Scientist: How does a nanobody grip a site where exposed hydrophobic side chains sit beside charges of both signs? Our target is an RNA binding S1 domain protein from Actinomycetes.

Target: MPHQDGAHSAWDLFVAGHEVGDVLIAPVTKAVPVGVFVRLSKTIEGLVHQDSLSGAPDVGDLLRVRIDEIDRTRRRVRLSAS

Starting nanobody: QVQLQESGGGLVQAGGSLRLSCAAAGRSISSYTMGWFRQAPGKEREFVGTMDADGTVTYYADSVKGRFIISRDNAKNTVYLQMNSLKPEDTAVYYCAAGKDAIIRRKSWPYWGQGTQVTVSS

Computed backbone of the complex, before any changes:
């Protein structure tokens, strides 16, 4: 495992600053069959499931999203378009 | 349908500040996501920033983050772009745009203003 020094990781900063229910505007980074990934910070992406999308966003489009789940064990974020 | 009109453009020295206004008519902007775009001569129109209908979340292009601030006054049906620490590369025609979709397209919004020129001299 990479050694963490005394500086906060990008994940730690994200978790400290956000909670389930928060709303963000985030850019689409990748389209996959089940939805799209959006960038939440320089190194953190979250998944927006297609069921919450009213259309097919392109890479680089922005989405208004709400955080549905922050999985701290797996370091994953799930969101819905809102 | 909403009609948008930008104002407040002009000539400003590098390092200076300028505030643009985008007045809306026809419908209230309280249910609209508002965006700012700009187009420099010979370049494609580029995204500057956006603010959701509630006025609670924003997103800015990297080139303006920390220098530009979007605000809205729904009572005056107006959105603003405060531009600080201006650089010559900020010279462009600035456009206001409005939409309702959770998908915020970089280029294709349903409503656009006519634009206001901002010129930043060195």
């Amino acid at each position: 495992m990479p050694h963490q020094d005394g500086a906060h990781s990008a994940w730690d900063l994200f978790v400290a600053g956000h909670e389930v229910g928060d709303v963000l505007i985030a850019p689409v980074t990748k389209a996959v069959p089940v939805g799209v990934f959006v960038r939440l910070s320089k190194t953190i992406e979250g998944l927006v499931h297609q069921d919450s999308l009213s259309g097919a966003p392109d890479v680089g489009d922005l989405l208004r999203v709400r955080i549905d789940e922050i999985d701290r064990t797996r370091r994953r974020v799930r969101l819905s378009a809102s | 349908q909403v009609q948008l009109q930008e104002s407040g453009g002009g000539l400003v020295q590098a390092g200076g500040s300028l505030r643009l206004s985008c007045a809306a008519a026809g419908r209230s902007i309280s249910s609209y996501t508002m965006g700012w775009f700009r187009q420099a001569p010979g370049k494609e129109r580029e995204f500057v920033g956006t603010m959701d209908a509630d006025g609670t979340v924003t997103y800015y292009a990297d080139s303006v983050k920390g220098r530009f601030i979007i605000s809205r006054d729904n009572a005056k049906n107006t959105v603003y772009l405060q531009m600080n620490s201006l650089k010559p590369e900020d010279t462009a025609v600035y456009y206001c745009a409005a939409g309702k979709d959770a998908i915020i397209r970089r280029k294709s919004w349903p409503y656009w203003g006519q634009g206001t020129q901002v010129t930043v001299s060195s």

Colleague: It has to bury the greasy surface without stranding the charges. Everything I say about structure and binding comes from computation, not measurement. Numbering is sequential along each chain.

The binder's CDR2 covers target Val23, Ile25 and Pro27, with its Asp52 and Asp54 pairing with target Arg64. CDR3 hydrogen-bonds to the strand backbone at target Leu62 and Arg64 and reaches the loop carrying Asp58. Each step changes the parent, our best design so far.

Scientist: Would R105K/R106L in CDR3 likely compromise the hold?

Colleague: Yes, it likely would. Lys105 keeps arginine's salt bridges to target Asp58 and Asp61 but loses its hydrogen bond to the Ala56 backbone. Leu106 only grazes target Gly60, where arginine packed.

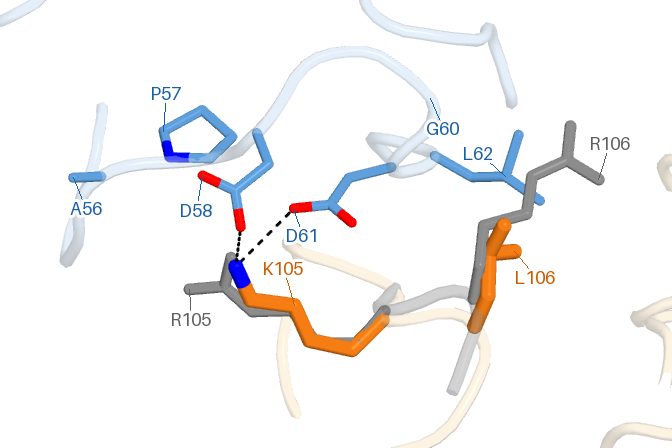
R105K/R106L near target Asp58, Gly60 and Asp61, with old side chains gray, new ones orange and target residues blue. Throughout, dashed lines are the polar contacts of just the one model drawn; the text counts only contacts that most of the models share.

Scientist: After V57A/T58S in CDR2, how well does it bind?

Colleague: Probably better, so this becomes the parent. Ala57 keeps valine's contacts with target Val23 and Ile25 and adds Leu24, perhaps because a smaller side chain lets the strands approach. Position 58 hardly meets the target either way.

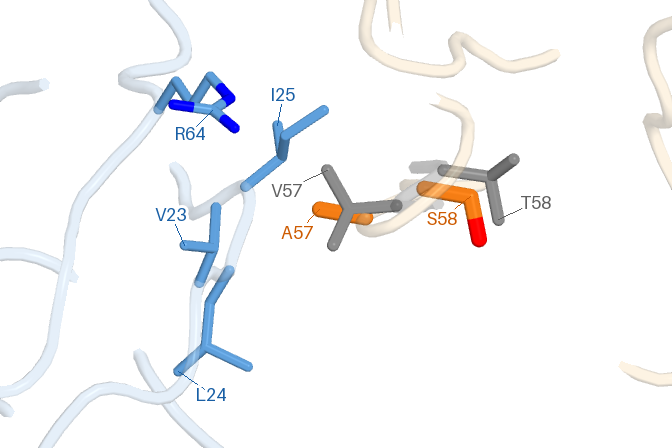
V57A/T58S beside target Val23, Leu24 and Ile25.

Scientist: Is M51Y/Y59V worth synthesizing, judging by its predicted binding?

Colleague: No, it probably binds far worse, and no reliable complex emerges. Binder Met51 was peripheral, but Tyr59 spread across target Ile25, Pro27 and Leu62, which valine seems too short to do.

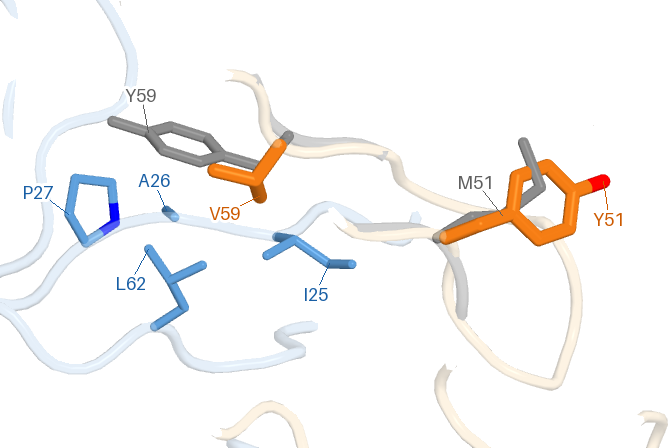
M51Y/Y59V laid onto the parent's pose, by target Ile25, Pro27 and Leu62.

Scientist: Would R105K/R106E loosen the grip?

Colleague: Probably, yes. Lys105 keeps the salt bridges, but Glu106 loses arginine's hydrogen bond to the target's Gly60 backbone and may be repelled by the nearby aspartates. Binder Asp54 also lets go of target Arg64.

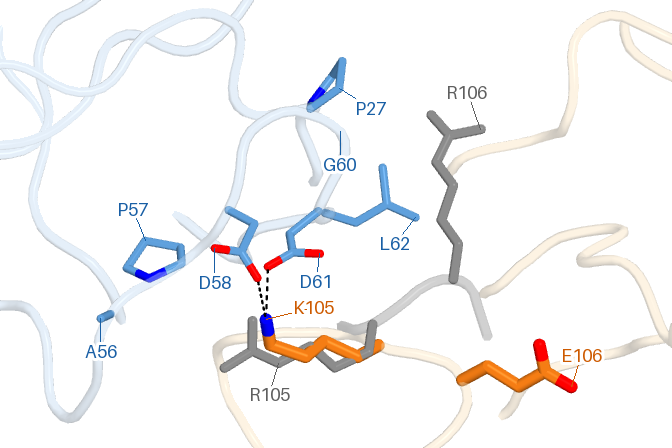
R105K/R106E near target Asp58, Gly60 and Asp61.

Scientist: How does it bind after T56Y/Y59V?

Colleague: Probably far less well, with no dependable pose. Binder Thr56 only brushed target Val23, so I suspect the missing Tyr59 ring again.

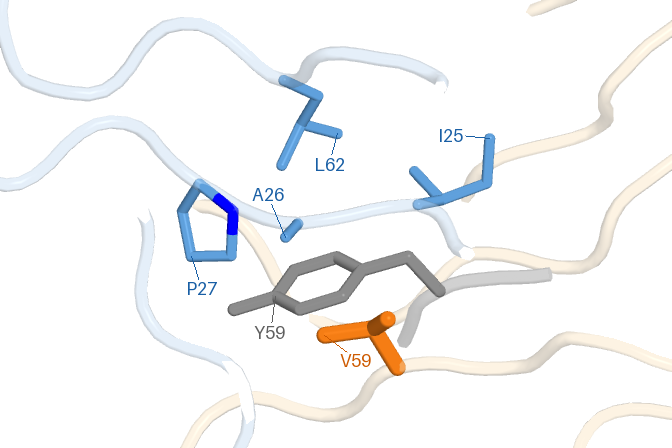
Y59V facing target Ile25, Pro27 and Leu62.

Scientist: Is T50I/Y59V/R106I worth making?

Colleague: No, predicted binding is far worse and the placement uncertain. Binder Thr50 and Tyr59 both rested on target Ile25, and a greasier residue at 50 apparently cannot replace the ring. Isoleucine also cannot make Arg106's side-chain hydrogen bond.

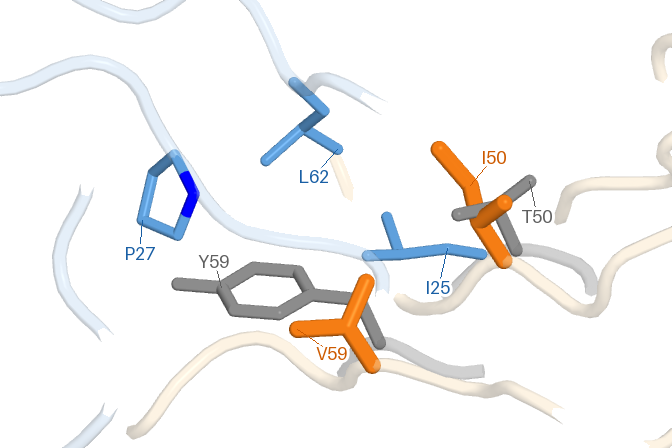
T50I and Y59V around target Ile25, Pro27 and Leu62.

Scientist: Would A102G/R105K/R106L compromise the hold?

Colleague: Unlikely; it would probably tighten, and this is the new parent. Gly102 keeps the backbone bond to target Arg64, Lys105 keeps the salt bridges, and Leu106 trades the Gly60 hydrogen bond for packing on target Leu62. R105K/R106L fared worse earlier, so glycine's flexibility may help the loop settle, though CDR2 has also changed since then.

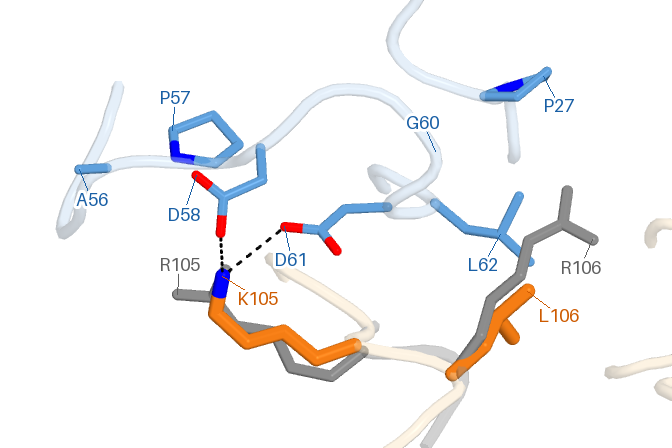
R105K/R106L by target Asp58, Asp61 and Leu62.

Scientist: After Y59W/I104L/L106K, how well does it bind?

Colleague: Probably much less well. Trp59 covers the same patch but loses the hydrogen bond that tyrosine makes to target Arg39 in this parent. Leu104 keeps its backbone bond, yet both it and Lys106 stop packing on target Leu62, and binder Asp52 loses its packing on Arg64. Uncovering Leu62 may be much of the cost.

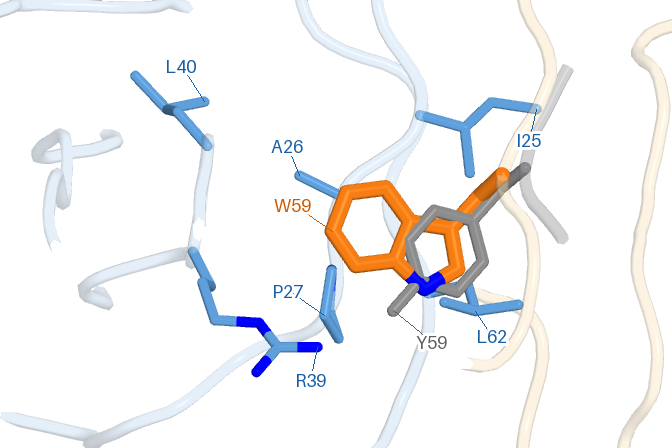
Y59W among target Ile25, Pro27, Arg39 and Leu62.

Scientist: Does D52Y/Y59K merit synthesis?

Colleague: No, it probably binds far worse, and the model cannot place it reliably. Tyr52 cannot form aspartate's salt bridge to target Arg64, while Lys59 would bring positive charge to a hydrophobic patch beside target Arg39.

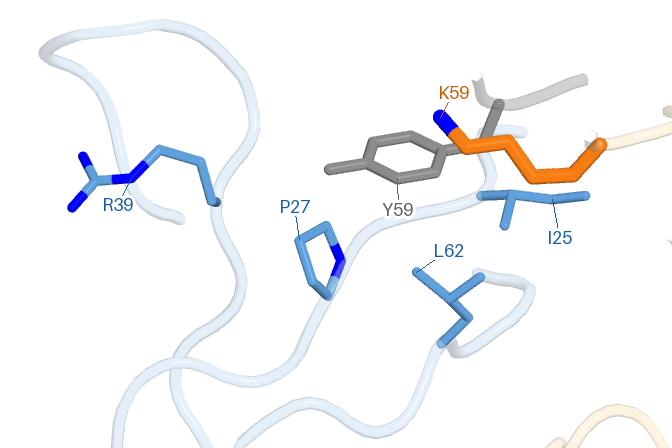
Y59K near target Ile25, Pro27, Arg39 and Leu62.

Scientist: Would D52W/Y59I weaken the hold?

Colleague: Yes, likely severely, with no trustworthy pose. Tryptophan removes a charge facing target Arg64, and isoleucine, although hydrophobic, lacks tyrosine's broad face and hydroxyl.

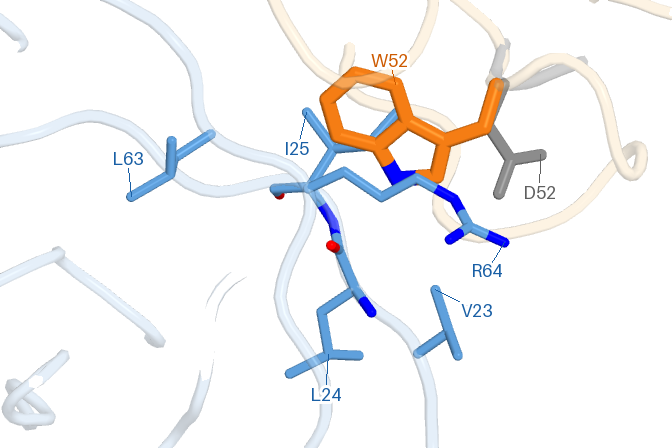
D52W laid onto the parent's pose, near target Val23, Ile25 and Arg64.

Scientist: How does it fare after Y59I/I103M/I104K?

Colleague: Probably far worse, without a settled complex. Besides losing Tyr59, it changes binder Ile103, which nestled among target Gly55, Pro57, Asp61 and Leu63, and puts a charge where Ile104 covered Leu62. Any of these could contribute.

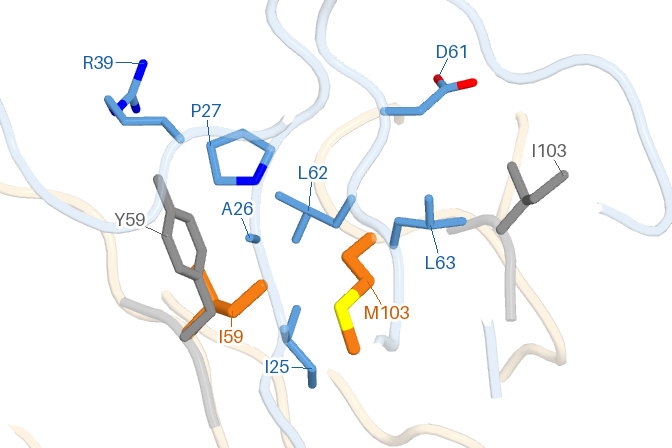
Y59I and I103M laid onto the parent's pose, near target Ile25, Pro27, Leu62 and Leu63.

Scientist: Is Y59V/L106P worth synthesizing?

Colleague: No, expected binding is far worse and the pose unreliable. Both original side chains lay against target Leu62, and proline may also distort CDR3.

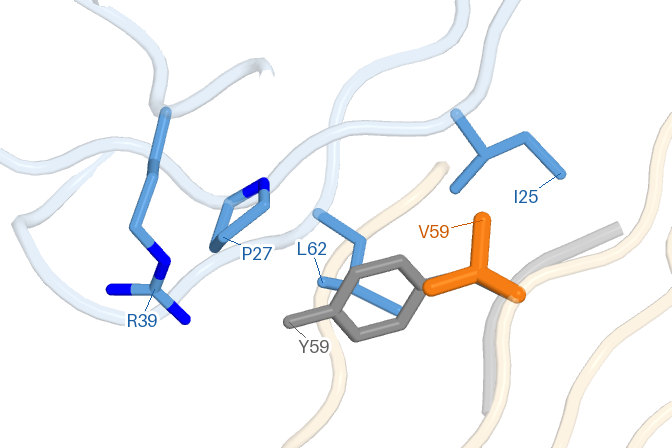
Y59V laid onto the parent's pose, by target Ile25, Pro27, Arg39 and Leu62.

Scientist: Would D54G/D101Y/I104E compromise the grip?

Colleague: Very likely, and heavily; no convincing complex forms. Gly54 gives up a salt bridge to target Arg64, and Glu104 would set a charge against Leu62. Binder Asp101 had little contact to lose.

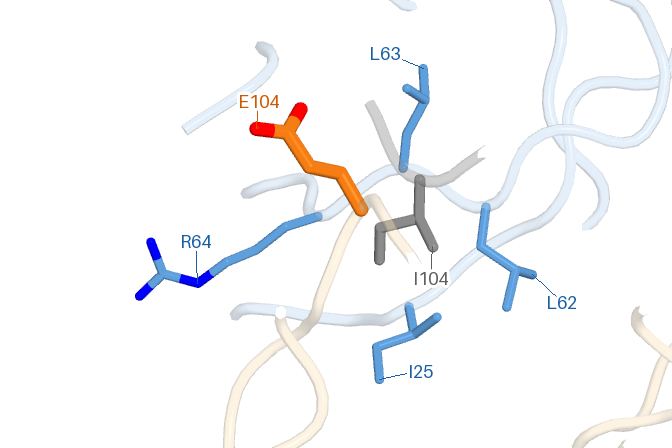
I104E near target Ile25, Leu62 and Arg64.

Scientist: After D52F/A57W/S58V, how well does it bind?

Colleague: Probably far less well, and its position is uncertain. Phe52 cannot balance the charge of target Arg64, and tryptophan may not fit where Ala57 lay against the target strand. Binder Ser58 was marginal.

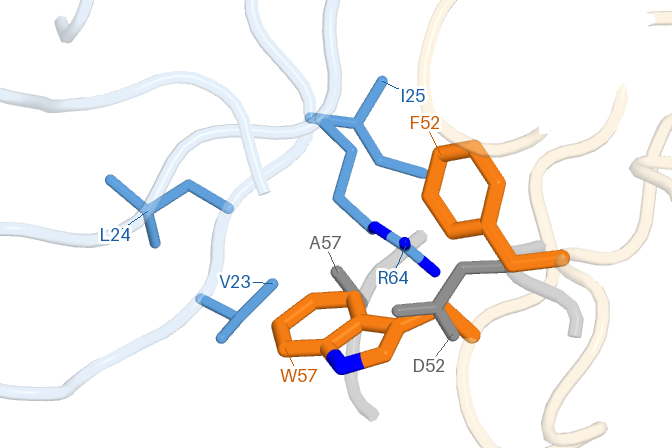
D52F and A57W by target Val23, Leu24, Ile25 and Arg64.

Scientist: Is A57V/G102E worth making?

Colleague: No, it probably binds far worse. Val57 loses target Leu24, and binder Thr56 comes off Val23. Glu102 keeps the Arg64 backbone bond and even gains hydrogen bonds to target Ser54, so the contacts don't fully explain so large a drop.

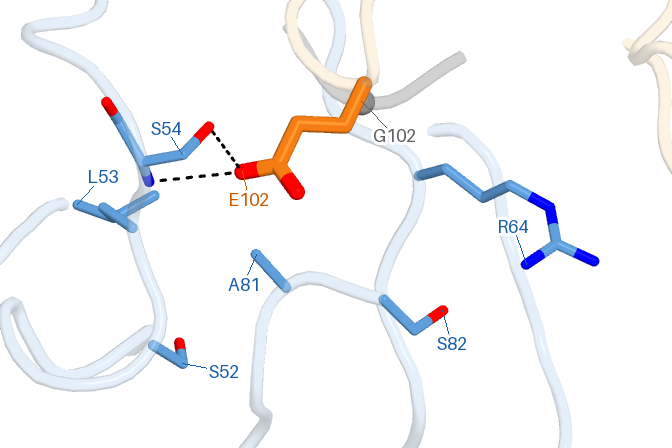
G102E near target Ser54 and Arg64.

Scientist: Would T56I/G99M/W109F loosen the hold?

Colleague: Unlikely; it would probably tighten, and this becomes the parent. Ile56 packs on target Val23 as threonine did, with a more hydrophobic surface. CDR3 positions 99 and 109 make no lasting target contact before or after. Binder Gly102 loses its backbone bond and Lys105 its packing on target Asp61, so the contacts leave the gain unexplained.

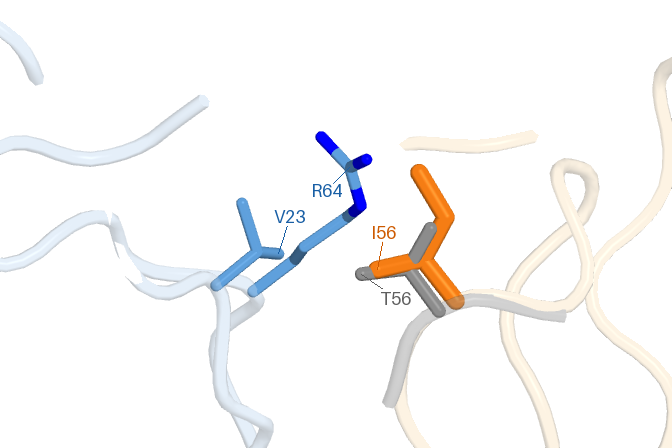
T56I near target Val23 and Arg64.

Scientist: How does it bind after D54H/I103P/L106N?

Colleague: Probably much less well. His54 offers target Arg64 a hydrogen bond in place of a salt bridge. Pro103 keeps only target Leu63 from isoleucine's pocket, and Asn106 leaves Leu62. Lys105 regains packing on target Asp61, apparently too little to compensate.

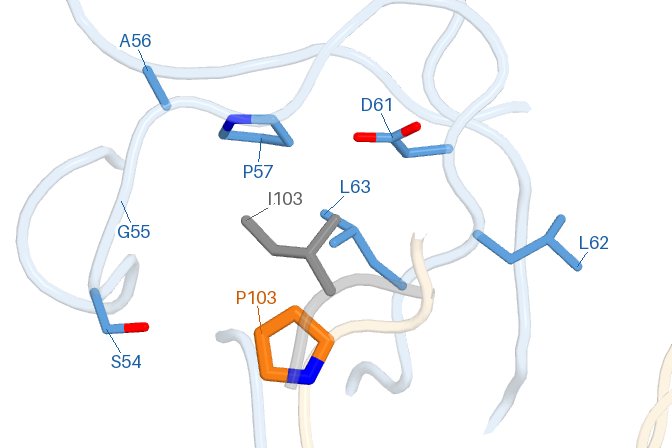
I103P among target Gly55, Pro57, Asp61 and Leu63.

Scientist: Does D52Y/K105N deserve synthesis?

Colleague: No, it probably binds far worse. The salt bridges from these positions to target Arg64, Asp58 and Asp61 vanish, and the nanobody docks differently, with Tyr52 on target Leu62 and Asn105 by Asp22 and Leu24. That suggests the charge pairs help set its orientation.

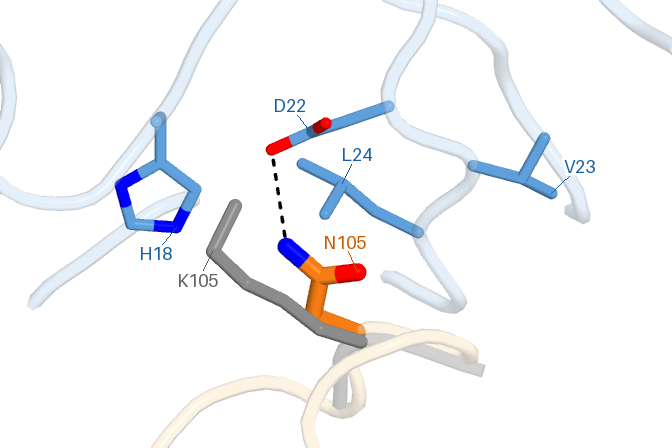
K105N with the parent laid onto the new pose, near target Asp22 and Leu24.

Scientist: Would I56T/D101S/L106R compromise the hold?

Colleague: Unlikely; it probably stays about the same, and we keep the parent. Thr56 still packs on target Val23, and position 101 stays clear of the target. Arg106 covers target Leu62 while hydrogen-bonding to the Gly60 backbone, and Lys105 regains packing on Asp61. Neither Ile56 nor Leu106 looks essential.

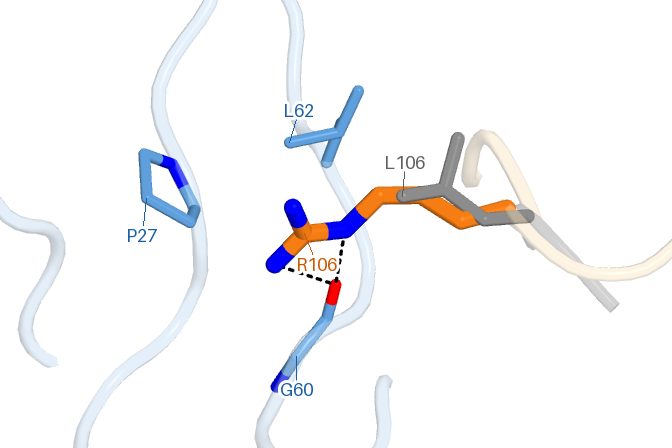
L106R beside target Gly60 and Leu62.

Scientist: Which design is best overall?

Colleague: The one carrying T56I/V57A/T58S/G99M/A102G/R105K/R106L/W109F. It is predicted to bind far better than the start, with a confidently modelled interface.

Final nanobody: QVQLQESGGGLVQAGGSLRLSCAAAGRSISSYTMGWFRQAPGKEREFVGTMDADGIASYYADSVKGRFIISRDNAKNTVYLQMNSLKPEDTAVYYCAAMKDGIIKLKSFPYWGQGTQVTVSS

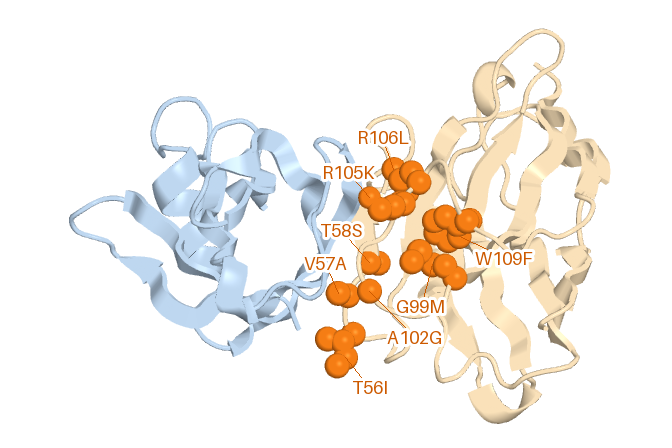
The final complex, with the target pale blue, the binder pale orange and side chains that differ from the start as orange spheres.

Scientist: So what does this target want from a binder?

Colleague: The predictions favor a hydrophobic center flanked by matched charges. Binder Tyr59 spans target Ile25, Pro27 and Leu62, supported by Phe47 and Thr50. Ile103 fills the pocket by target Pro57 and Leu63, while Ile104 covers Leu62 and bonds to its backbone. Aspartates at binder 52 and 54 meet target Arg64, and a positive side chain at 105 meets Asp58 and Asp61. Small residues seem to suit binder 57 and 102, while 56 takes threonine or isoleucine and 106 leucine or arginine.

They argue against replacing Tyr59, putting aromatics at 52, charge at 104, proline at 103 or an acid at 106. Because changes always came in groups, these preferences are inferences from the combinations tried.